# An antibody Fv against a helical Campylobacter chemotaxis protein

The starting design is an antibody Fv that lies across the helices of a chemotaxis protein from an unclassified Campylobacter. The target sequence may represent just one domain of that protein.

Target: MDNNLLQQNDEHIVRALEKINSAIKNFIDMSKDEPKFKEYYIELTSIGQEIFKLHEKFHSEFKELGDCKEKFYGKCDKTTLA

Starting design: VH: QVQLVQSGAEVKKPGASVKVSCKASGYTFTSYHISWVRQAPGQGLEWMGVIYSDGSTDYAQKLQGRVTMTTDTSTSTAYMELRSLRSDDTAVYYCARVKPFRFDVWGQGTTVTVSS VL: DIQMTQSPSSLSASVGDRVTITCRASEDVVWAVSWYQQKPGKAPKLLIYAADYLQTGVPSRFSGSGSGTDFTLTISSLQPEDFATYYCQQSLDLYTFGQGTKLEIK

The two are predicted to dock like this:
């Protein structure tokens, strides 16, 4: 497994979460003058939360793989750890 | 082991500048941002600014114009320079690694004392 | 700027007590709140992030809750090592810390 691609994807997801938070903040500000924008930041928040959950799950599972006793060129098969 | 190690204590006179360093180890330095936070004696935490992994910055409005944050990616080191020091800049200065929704790793702190 | 107001500013409690500290944002921060513990002479330590996610290595007696403007840190059964100052932080629009809550032994 190419650890550079894993690091790149982690960075991409982190930056995406930052941009989503910025958009949520902007919709909150817009909703002060135009209440219909509240629906948009509620929905965008739900989407951001799902992306965050996936990112936390991926990071947790990949950390476990990195702790394997045997590594084969960046791969780790949990079924061979027993 | 992820670690942020800061430069030593500084004593300065009003009007001088101070530059605090924060050396990172144990992770890919360019993957995350560095934030700076200070704490005056007996007071709470005050966010100062962030330097992003791409070298851009955002500063607290109170400090805009007096603070400069930089990085040296070849040494994995972040720097915070505070100019035109006043006695109320006396504080412990921390660096912290920024992740989504959190500052997960902190430096040990650098005491800066400004006195005449 | 988003202001974060903690309550109470200080409290005394006994080992084994359930402790609740609150934080109110001046604007909707959705879920972008984290909590830190700080002991005298030490750097802050992350406890909770994204309102209710427990940082790795933090005891499960710590929990967070809330959304929008009202957030809570709870310690379900206070231990001797939990006497410290606690800070909330918003991270939706840059960063702002609450003023802190000092937790003392009774």
């Amino acid at each position: 497994m190419d650890n550079n691609l894993l690091q790149q994807n982690d960075e991409h997801i982190v930056r995406a979460l930052e941009k989503i938070n910025s958009a949520i903040k902007n919709f909150i500000d817009m909703s002060k003058d135009e209440p219909k924008f509240k629906e948009y930041y509620i929905e965008l928040t739900s989407i951001g939360q799902e992306i965050f959950k996936l990112h936390e799950k991926f990071h947790s599972e990949f950390k476990e793989l990195g702790d394997c006793k045997e590594k084969f060129y960046g791969k780790c098969d949990k079924t061979t750890l027993a | 082991q992820v670690q942020l190690v800061q430069s030593g204590a500084e004593v300065k006179k009003p009007g001088a500048s101070v530059k605090v360093s924060c050396k990172a180890s144990g992770y890919t330095f360019t993957s995350y941002h560095i934030s700076w936070v200070r704490q005056a004696p007996g007071q709470g935490l005050e966010w100062m600014g962030v330097i992003y992994s791409d070298g851009s910055t955002d500063y607290a409005q109170k400090l805009q114009g007096r603070v400069t944050m930089t990085t040296d990616t070849s040494t994995s080191t972040a720097y915070m320079e505070l100019r035109s020091l006043r006695s109320d800049d006396t504080a412990v200065y921390y660096c912290a690694r920024v992740k989504p929704f959190r500052f997960d790793v902190w430096g040990q702190g650098t005491t800066v004392t400004v006195s005449s | 700027d988003i202001q974060m107001t903690q309550s109470p500013s200080s409290l005394s409690a006994s080992v084994g007590d359930r402790v609740t500290i609150t934080c109110r944002a001046s604007e909707d921060v959705v879920w972008a709140v984290s909590w830190y513990q700080q002991k005298p002479g030490k750097a802050p330590k992350l406890l909770i992030y994204a309102a209710d996610y427990l940082q790795t290595g933090v005891p499960s007696r710590f929990s967070g809750s809330g959304s929008g403007t009202d957030f809570t840190l709870t310690i379900s059964s206070l231990q001797p090592e939990d006497f410290a100052t606690y800070y909330c932080q918003q991270s939706l629009d840059l960063y702002t810390f609450g003023q802190g809550t000092k937790l003392e032994i009774k």

Numbering runs sequentially along each chain, without an antibody numbering scheme. Binder residues carry the label VH or VL. All structures here, like all gains, losses and ties in binding, are computed estimates and have not been measured.

On one side, CDR-H1 and CDR-H2 hydrogen-bond to target Q7, D10, E11, R15 and E18. In the middle, CDR-H3 reaches target V14, N21, F52 and E56, while VL W31, Y49, A50 and Y53 also gather around target F52. On the other side, CDR-L1 and CDR-L3 meet target K25, K32, Y41 and T45. Each step mutates the working design, the best one so far, and is compared with it.

## Around target F52 and the neighbouring loops

Step 1 combines VH S53F with VL Y49R. The serine hydrogen-bonds to target R15, and the framework tyrosine lies against target F52 and E56, hydrogen-bonding to the latter. The predicted result is a large loss of affinity, and the variant cannot be placed reliably on the target. Each mutation removes a hydrogen-bonding hydroxyl, and Y49R also removes a ring beside target F52, so either could be responsible.

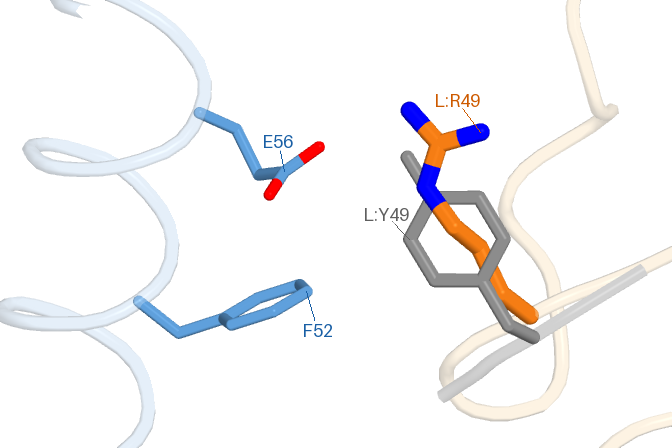
VL Y49R laid onto the earlier pose near target F52 and E56, with the old side chain gray, the new one orange and the target blue. Throughout, dashed lines are the polar contacts of just the one model drawn; the discussion ignores those that don't recur across predictions.

Step 2 makes VH Y32R and VH F101P. The tyrosine hydrogen-bonds to target D10, and the phenylalanine rests on target N21 and F52. Introducing the pair is predicted to lower binding sharply, and no dependable pose emerges. Proline would give up the aromatic contact and restrict the CDR-H3 backbone, though the arginine may share the blame.

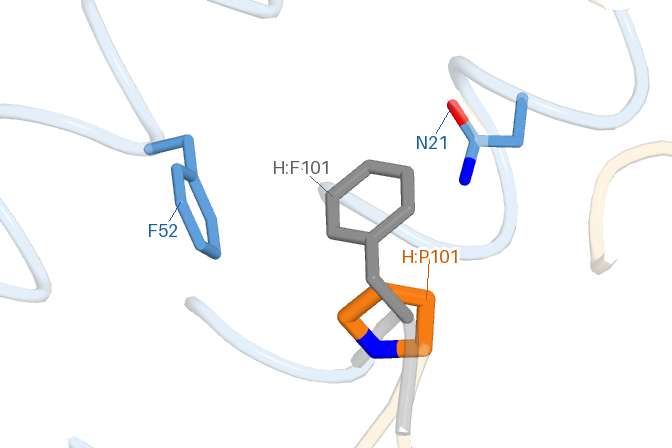
VH F101P laid onto the earlier pose beside target N21 and F52.

Step 3 makes VL W31F alone, at a tryptophan that covers target G48, Q49 and F52. In the prediction, this variant binds much worse. Its placement is uncertain, but phenylalanine probably cannot cover as much of the helix as the larger indole does.

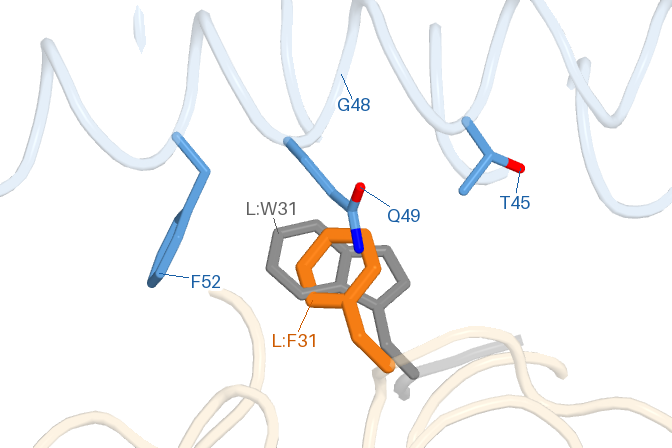
VL W31F with target T45, G48, Q49 and F52.

Step 4 tests VL V30L next door, where valine sits against target T45. Predicted affinity falls. There is no trustworthy pose to inspect, but the longer leucine may crowd a space suited to a compact side chain.

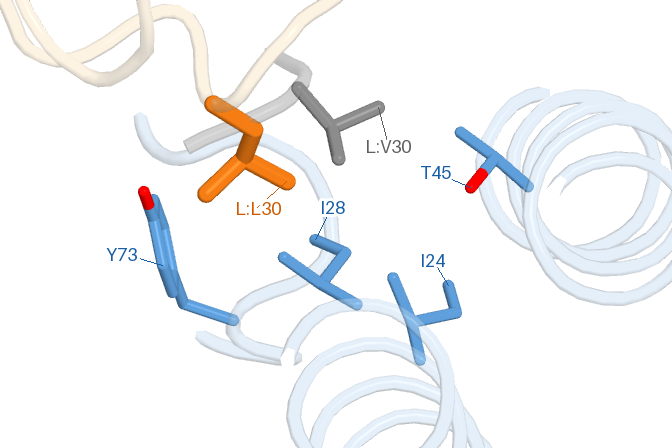
VL V30L among target I24, I28, T45 and Y73.

Step 5 pairs VL Y53F, at a ring touching target F52, with VL D93S, at an aspartate lying against target K25. Introducing them is expected to lower binding, and the pose is unresolved. Losing a negative charge beside a lysine is a plausible cause, but so is losing the tyrosine hydroxyl. The starting design remains the working design.

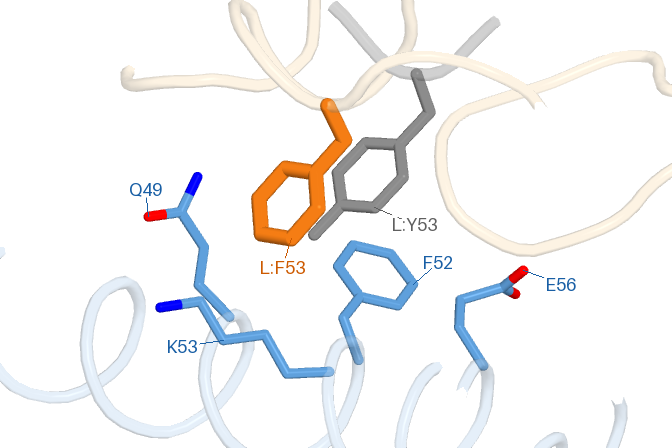
VL Y53F near target Q49, F52, K53 and E56.

## CDR-H3, CDR-H1 and their VL partners

Step 6 makes VH V98I and VH K99Y. The valine has no persistent target contact, and the lysine only grazes target H59. This variant is predicted to bind far better, and it becomes the working design.

VH I98 still makes no lasting contact. VH Y99, however, hydrogen-bonds to target D10, H55 and H59 and nestles against target V14, H55 and H59. Tyrosine suits such a mixed site, offering a ring to the valine and histidines and a hydroxyl to polar partners. It is the likelier source of the gain, although the isoleucine may help shape the loop and neither mutation is tested alone.

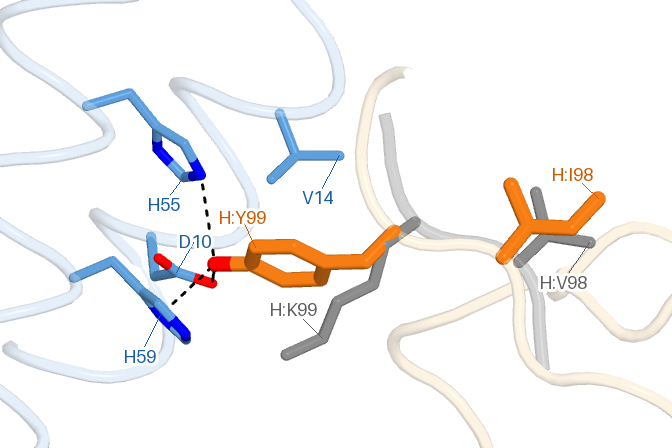
VH K99Y and VH V98I, with target D10, V14, H55 and H59.

Step 7 tries VH T28N, at a threonine that brushes target Q7. Predicted affinity is about level, so the working design stays. The asparagine skims target Q7 and E11, while VL W31 loses contact with target G48. One small polar residue seems as good as the other at this edge.

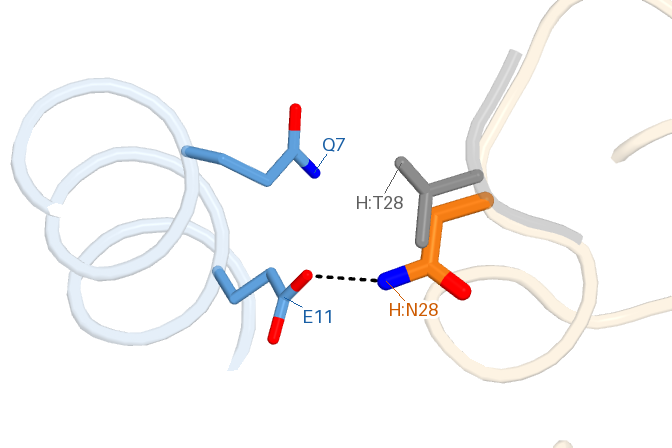
VH T28N beside target Q7 and E11.

Step 8 combines VH H33D with VL W31F. The histidine hydrogen-bonds to target E18, and the tryptophan lies on target G48 and Q49. Introducing both is predicted to lower binding greatly. The aspartate forms a salt bridge with target R15 but also sits near the like-charged target E18. The phenylalanine touches target T45 and Q49, and VL Y53 loses contact with target E56. Since W31F is very costly alone in step 3, the aspartate's own effect is unclear.

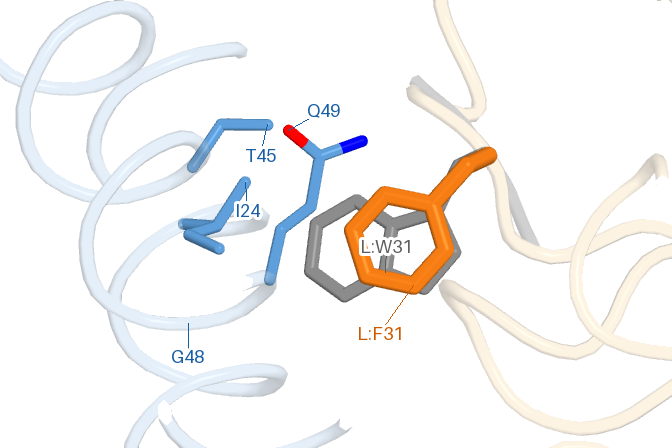
VL W31F with target I24, T45, G48 and Q49.

Step 9 makes VH Y32H and VL A50F. The tyrosine now has only glancing contact with target Q7 and R15, and the alanine touches target F52. The variant binds worse, according to the prediction. The histidine holds no stable contact, and VH S31 loses its hydrogen bonds to target Q7 and E11. VL F50 still meets target F52, but VH F101 leaves that residue and touches target L17. The added ring may displace VH F101 while the histidine unsettles CDR-H1, but their shares cannot be separated.

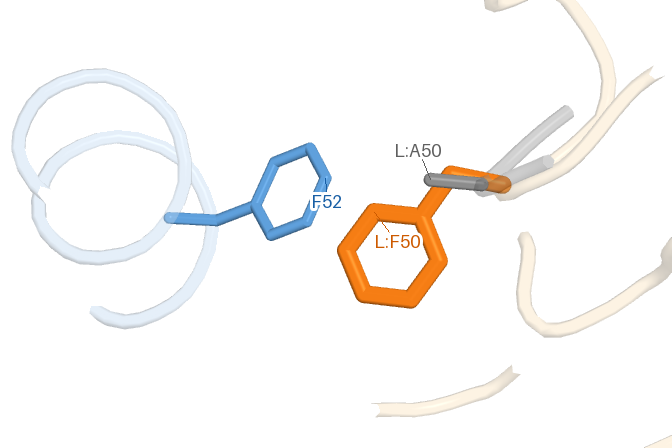
VL A50F next to target F52.

Step 10 makes VL Y49K alone, at the tyrosine that contacts target F52 and hydrogen-bonds to target E56. The computed outcome is a loss of affinity. Lysine keeps both neighbours and forms a salt bridge with target E56, while VH P100 and F101 pick up target L17. More contacts evidently need not mean a better design. An exposed salt bridge may not repay the loss of a rigid ring against target F52, which would also fit the arginine variant in step 1.

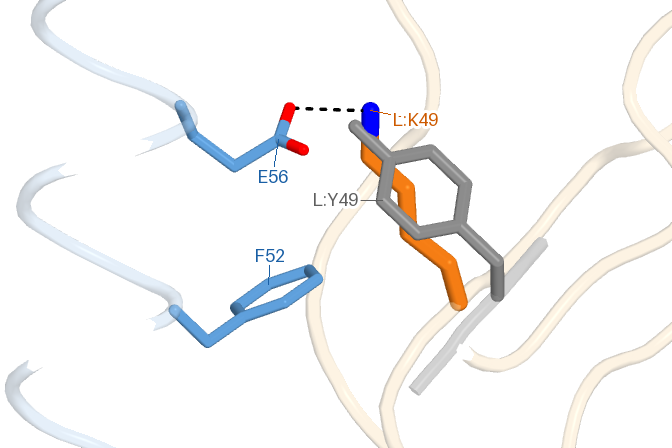
VL Y49K with target F52 and E56.

Step 11 pairs VH Y99R with VL V30A. The tyrosine engages target D10, V14, H55 and H59, and the valine touches target I24, Y41 and T45. Introducing the pair is expected to weaken binding severely. Arginine retains only a hydrogen bond to target H59, and alanine scarcely reaches target I24 and T45, although VH P100 gains target L17. Both mutated sites lose packing, so both may contribute.

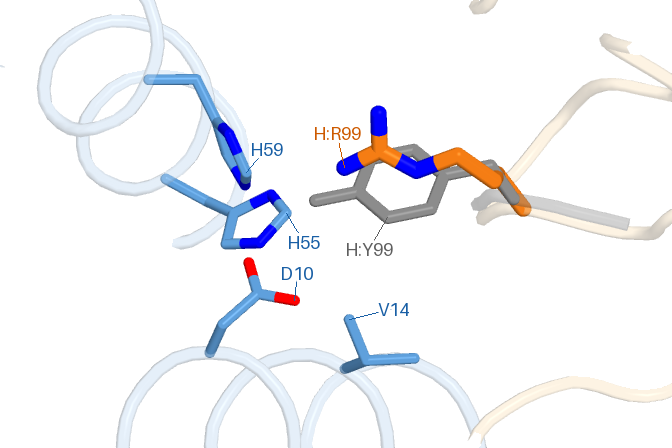
VH Y99R among target D10, V14, H55 and H59.

## CDR-L1 and the rim

Step 12 tests VL A32P, at an alanine with no sustained target contact. The variant is predicted to bind better and becomes the working design. Proline only brushes target N21, and VL W31 loses target G48, so the contacts do not explain the gain. Proline restricts the backbone and may hold CDR-L1 in a useful shape just after the tryptophan.

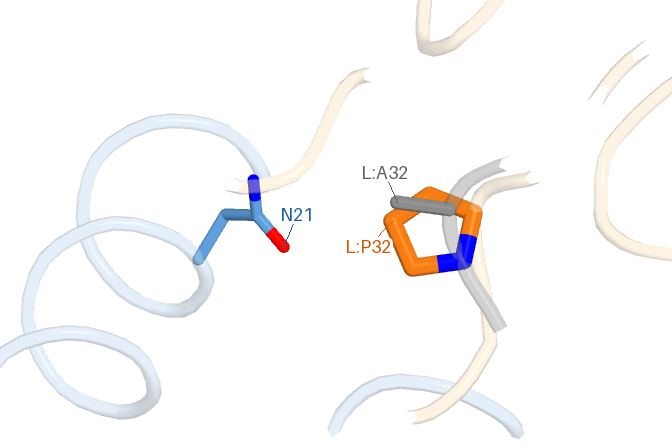
VL A32P near target N21.

Step 13 combines VH T28N with VL V30P. The threonine now makes no regular contact, and the valine rests on target Y41 and T45. Predicted affinity is roughly unchanged. The asparagine grazes target Q7, while proline gives up target Y41 and meets target I24, I28 and T45, apparently an even trade.

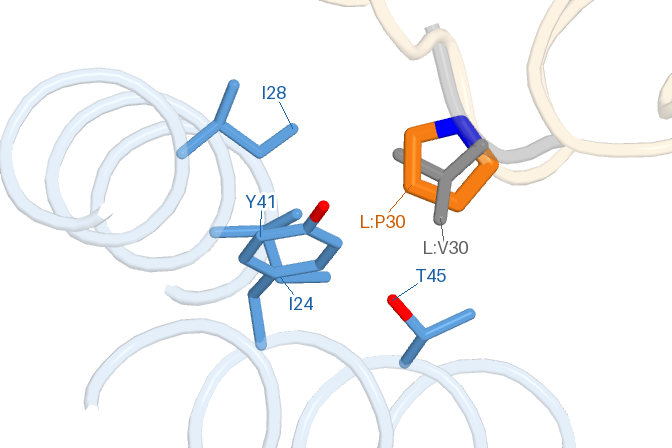
VL V30P, made together with VH T28N, among target I24, I28, Y41 and T45.

Step 14 makes VL V30P alone, again replacing the valine against target Y41 and T45. Introducing it is predicted to leave binding intact, and the working design keeps valine. Proline contacts target I28 and T45. It is close to valine in size, which supports the idea that this site suits a compact nonpolar residue, with leucine too long and alanine possibly too short.

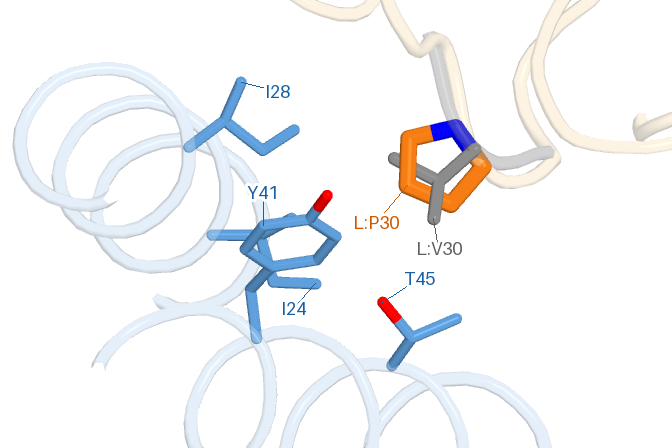
VL V30P on its own, with target I24, I28, Y41 and T45.

## The third CDR loops and CDR-H1

Step 15 makes VH Y99L and VL L92E. The tyrosine bridges target D10, V14, H55 and H59. The leucine lies along target K25, with its backbone hydrogen-bonded to target N21. This variant is modelled as binding far worse and has no reliable pose. Leucine cannot make the tyrosine's side-chain hydrogen bonds, while glutamate sacrifices nonpolar contact with the lysine and adds charge beside VL D93. Either change could matter.

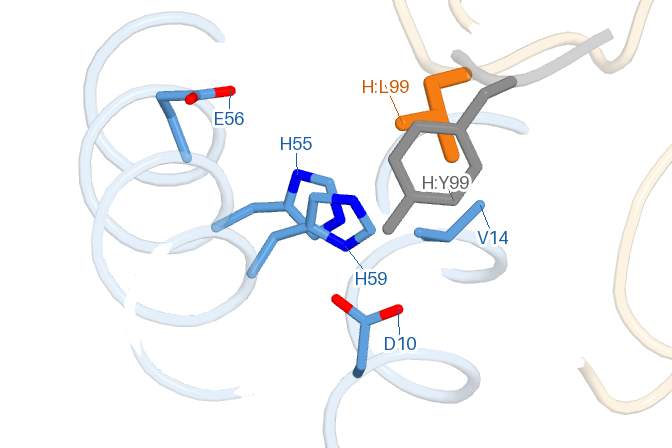
VH Y99L with target D10, V14, H55, E56 and H59.

Step 16 tests VH F101L, at the ring spanning target N21 and F52. Predicted affinity drops. Leucine keeps target F52 but no longer reaches target N21. VL L92 gains contact with that asparagine, but VL S91 loses its backbone hydrogen bond to it, and VH Y99 loses target V14. The larger, flat ring probably helps seat the surrounding loops, consistent with the proline variant in step 2.

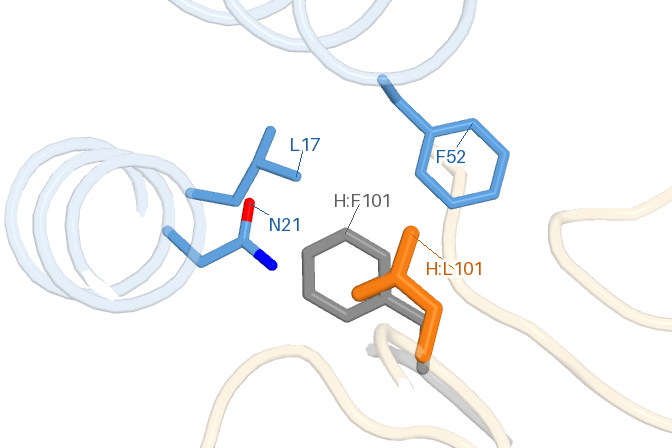
VH F101L near target L17, N21 and F52.

Step 17 makes VH T28N alone, at a threonine still without a steady partner. Introducing it is expected to leave binding about the same, and it is not carried forward. The asparagine just reaches target Q7. VH F101 gains target L17 and VL L92 gains target N21, while VL S91 loses its backbone hydrogen bond to target N21. These shifts appear to matter little overall.

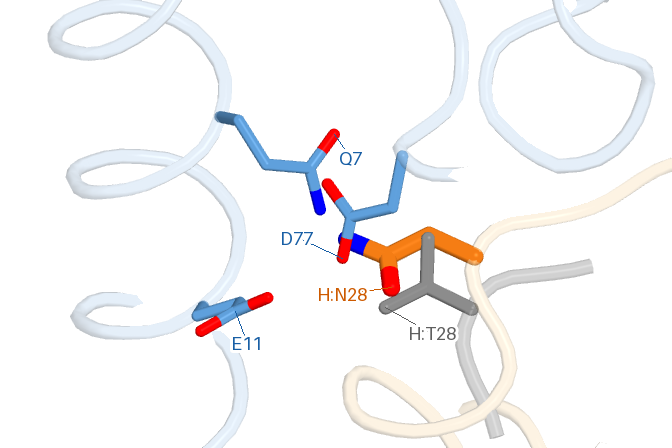
VH T28N with target Q7, E11 and D77.

## What this target wants

The best design is the one from step 12, carrying VH V98I, VH K99Y and VL A32P. It is predicted to bind far better than the start, with moderate confidence in the modelled interface.

Final design: VH: QVQLVQSGAEVKKPGASVKVSCKASGYTFTSYHISWVRQAPGQGLEWMGVIYSDGSTDYAQKLQGRVTMTTDTSTSTAYMELRSLRSDDTAVYYCARIYPFRFDVWGQGTTVTVSS VL: DIQMTQSPSSLSASVGDRVTITCRASEDVVWPVSWYQQKPGKAPKLLIYAADYLQTGVPSRFSGSGSGTDFTLTISSLQPEDFATYYCQQSLDLYTFGQGTKLEIK

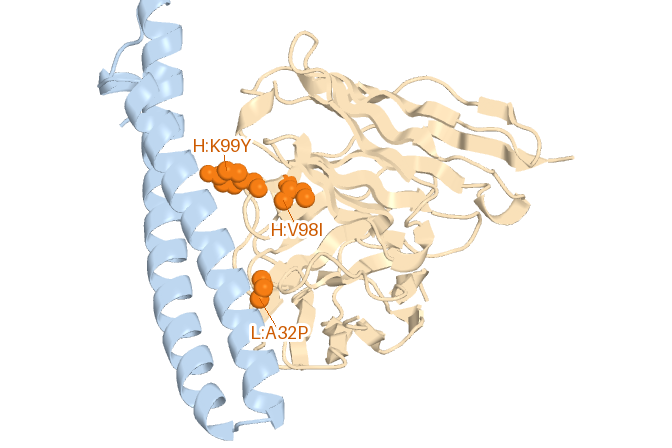
The final complex, with the target pale blue, the binder pale orange and the side chains that differ from the start as orange spheres.

The predictions favor aromatic residues at the centre of the interface. VH 99, alongside VH I98, suits a tyrosine that can both pack and hydrogen-bond among target D10, V14, H55 and H59. Around target F52, they favor phenylalanine at VH 101, tryptophan at VL 31 and tyrosine at VL 49. CDR-L1 does best with a compact valine or proline at VL 30 and proline at VL 32. VH 28 accepts threonine or asparagine equally.

Polar contacts frame this core. VH S31 and H33 hydrogen-bond to target Q7, E11 and E18, VH R102 pairs with target E56, and VL E27 and D93 meet the target's lysines at K25 and K32. None of these is tested alone, so their individual worth is less certain.

The predictions argue against shrinking the central aromatics, lengthening VL 30 to leucine, or trading a well-placed ring for a charge, even one that makes a salt bridge. With less certainty, they also discourage extra bulk at VL 50.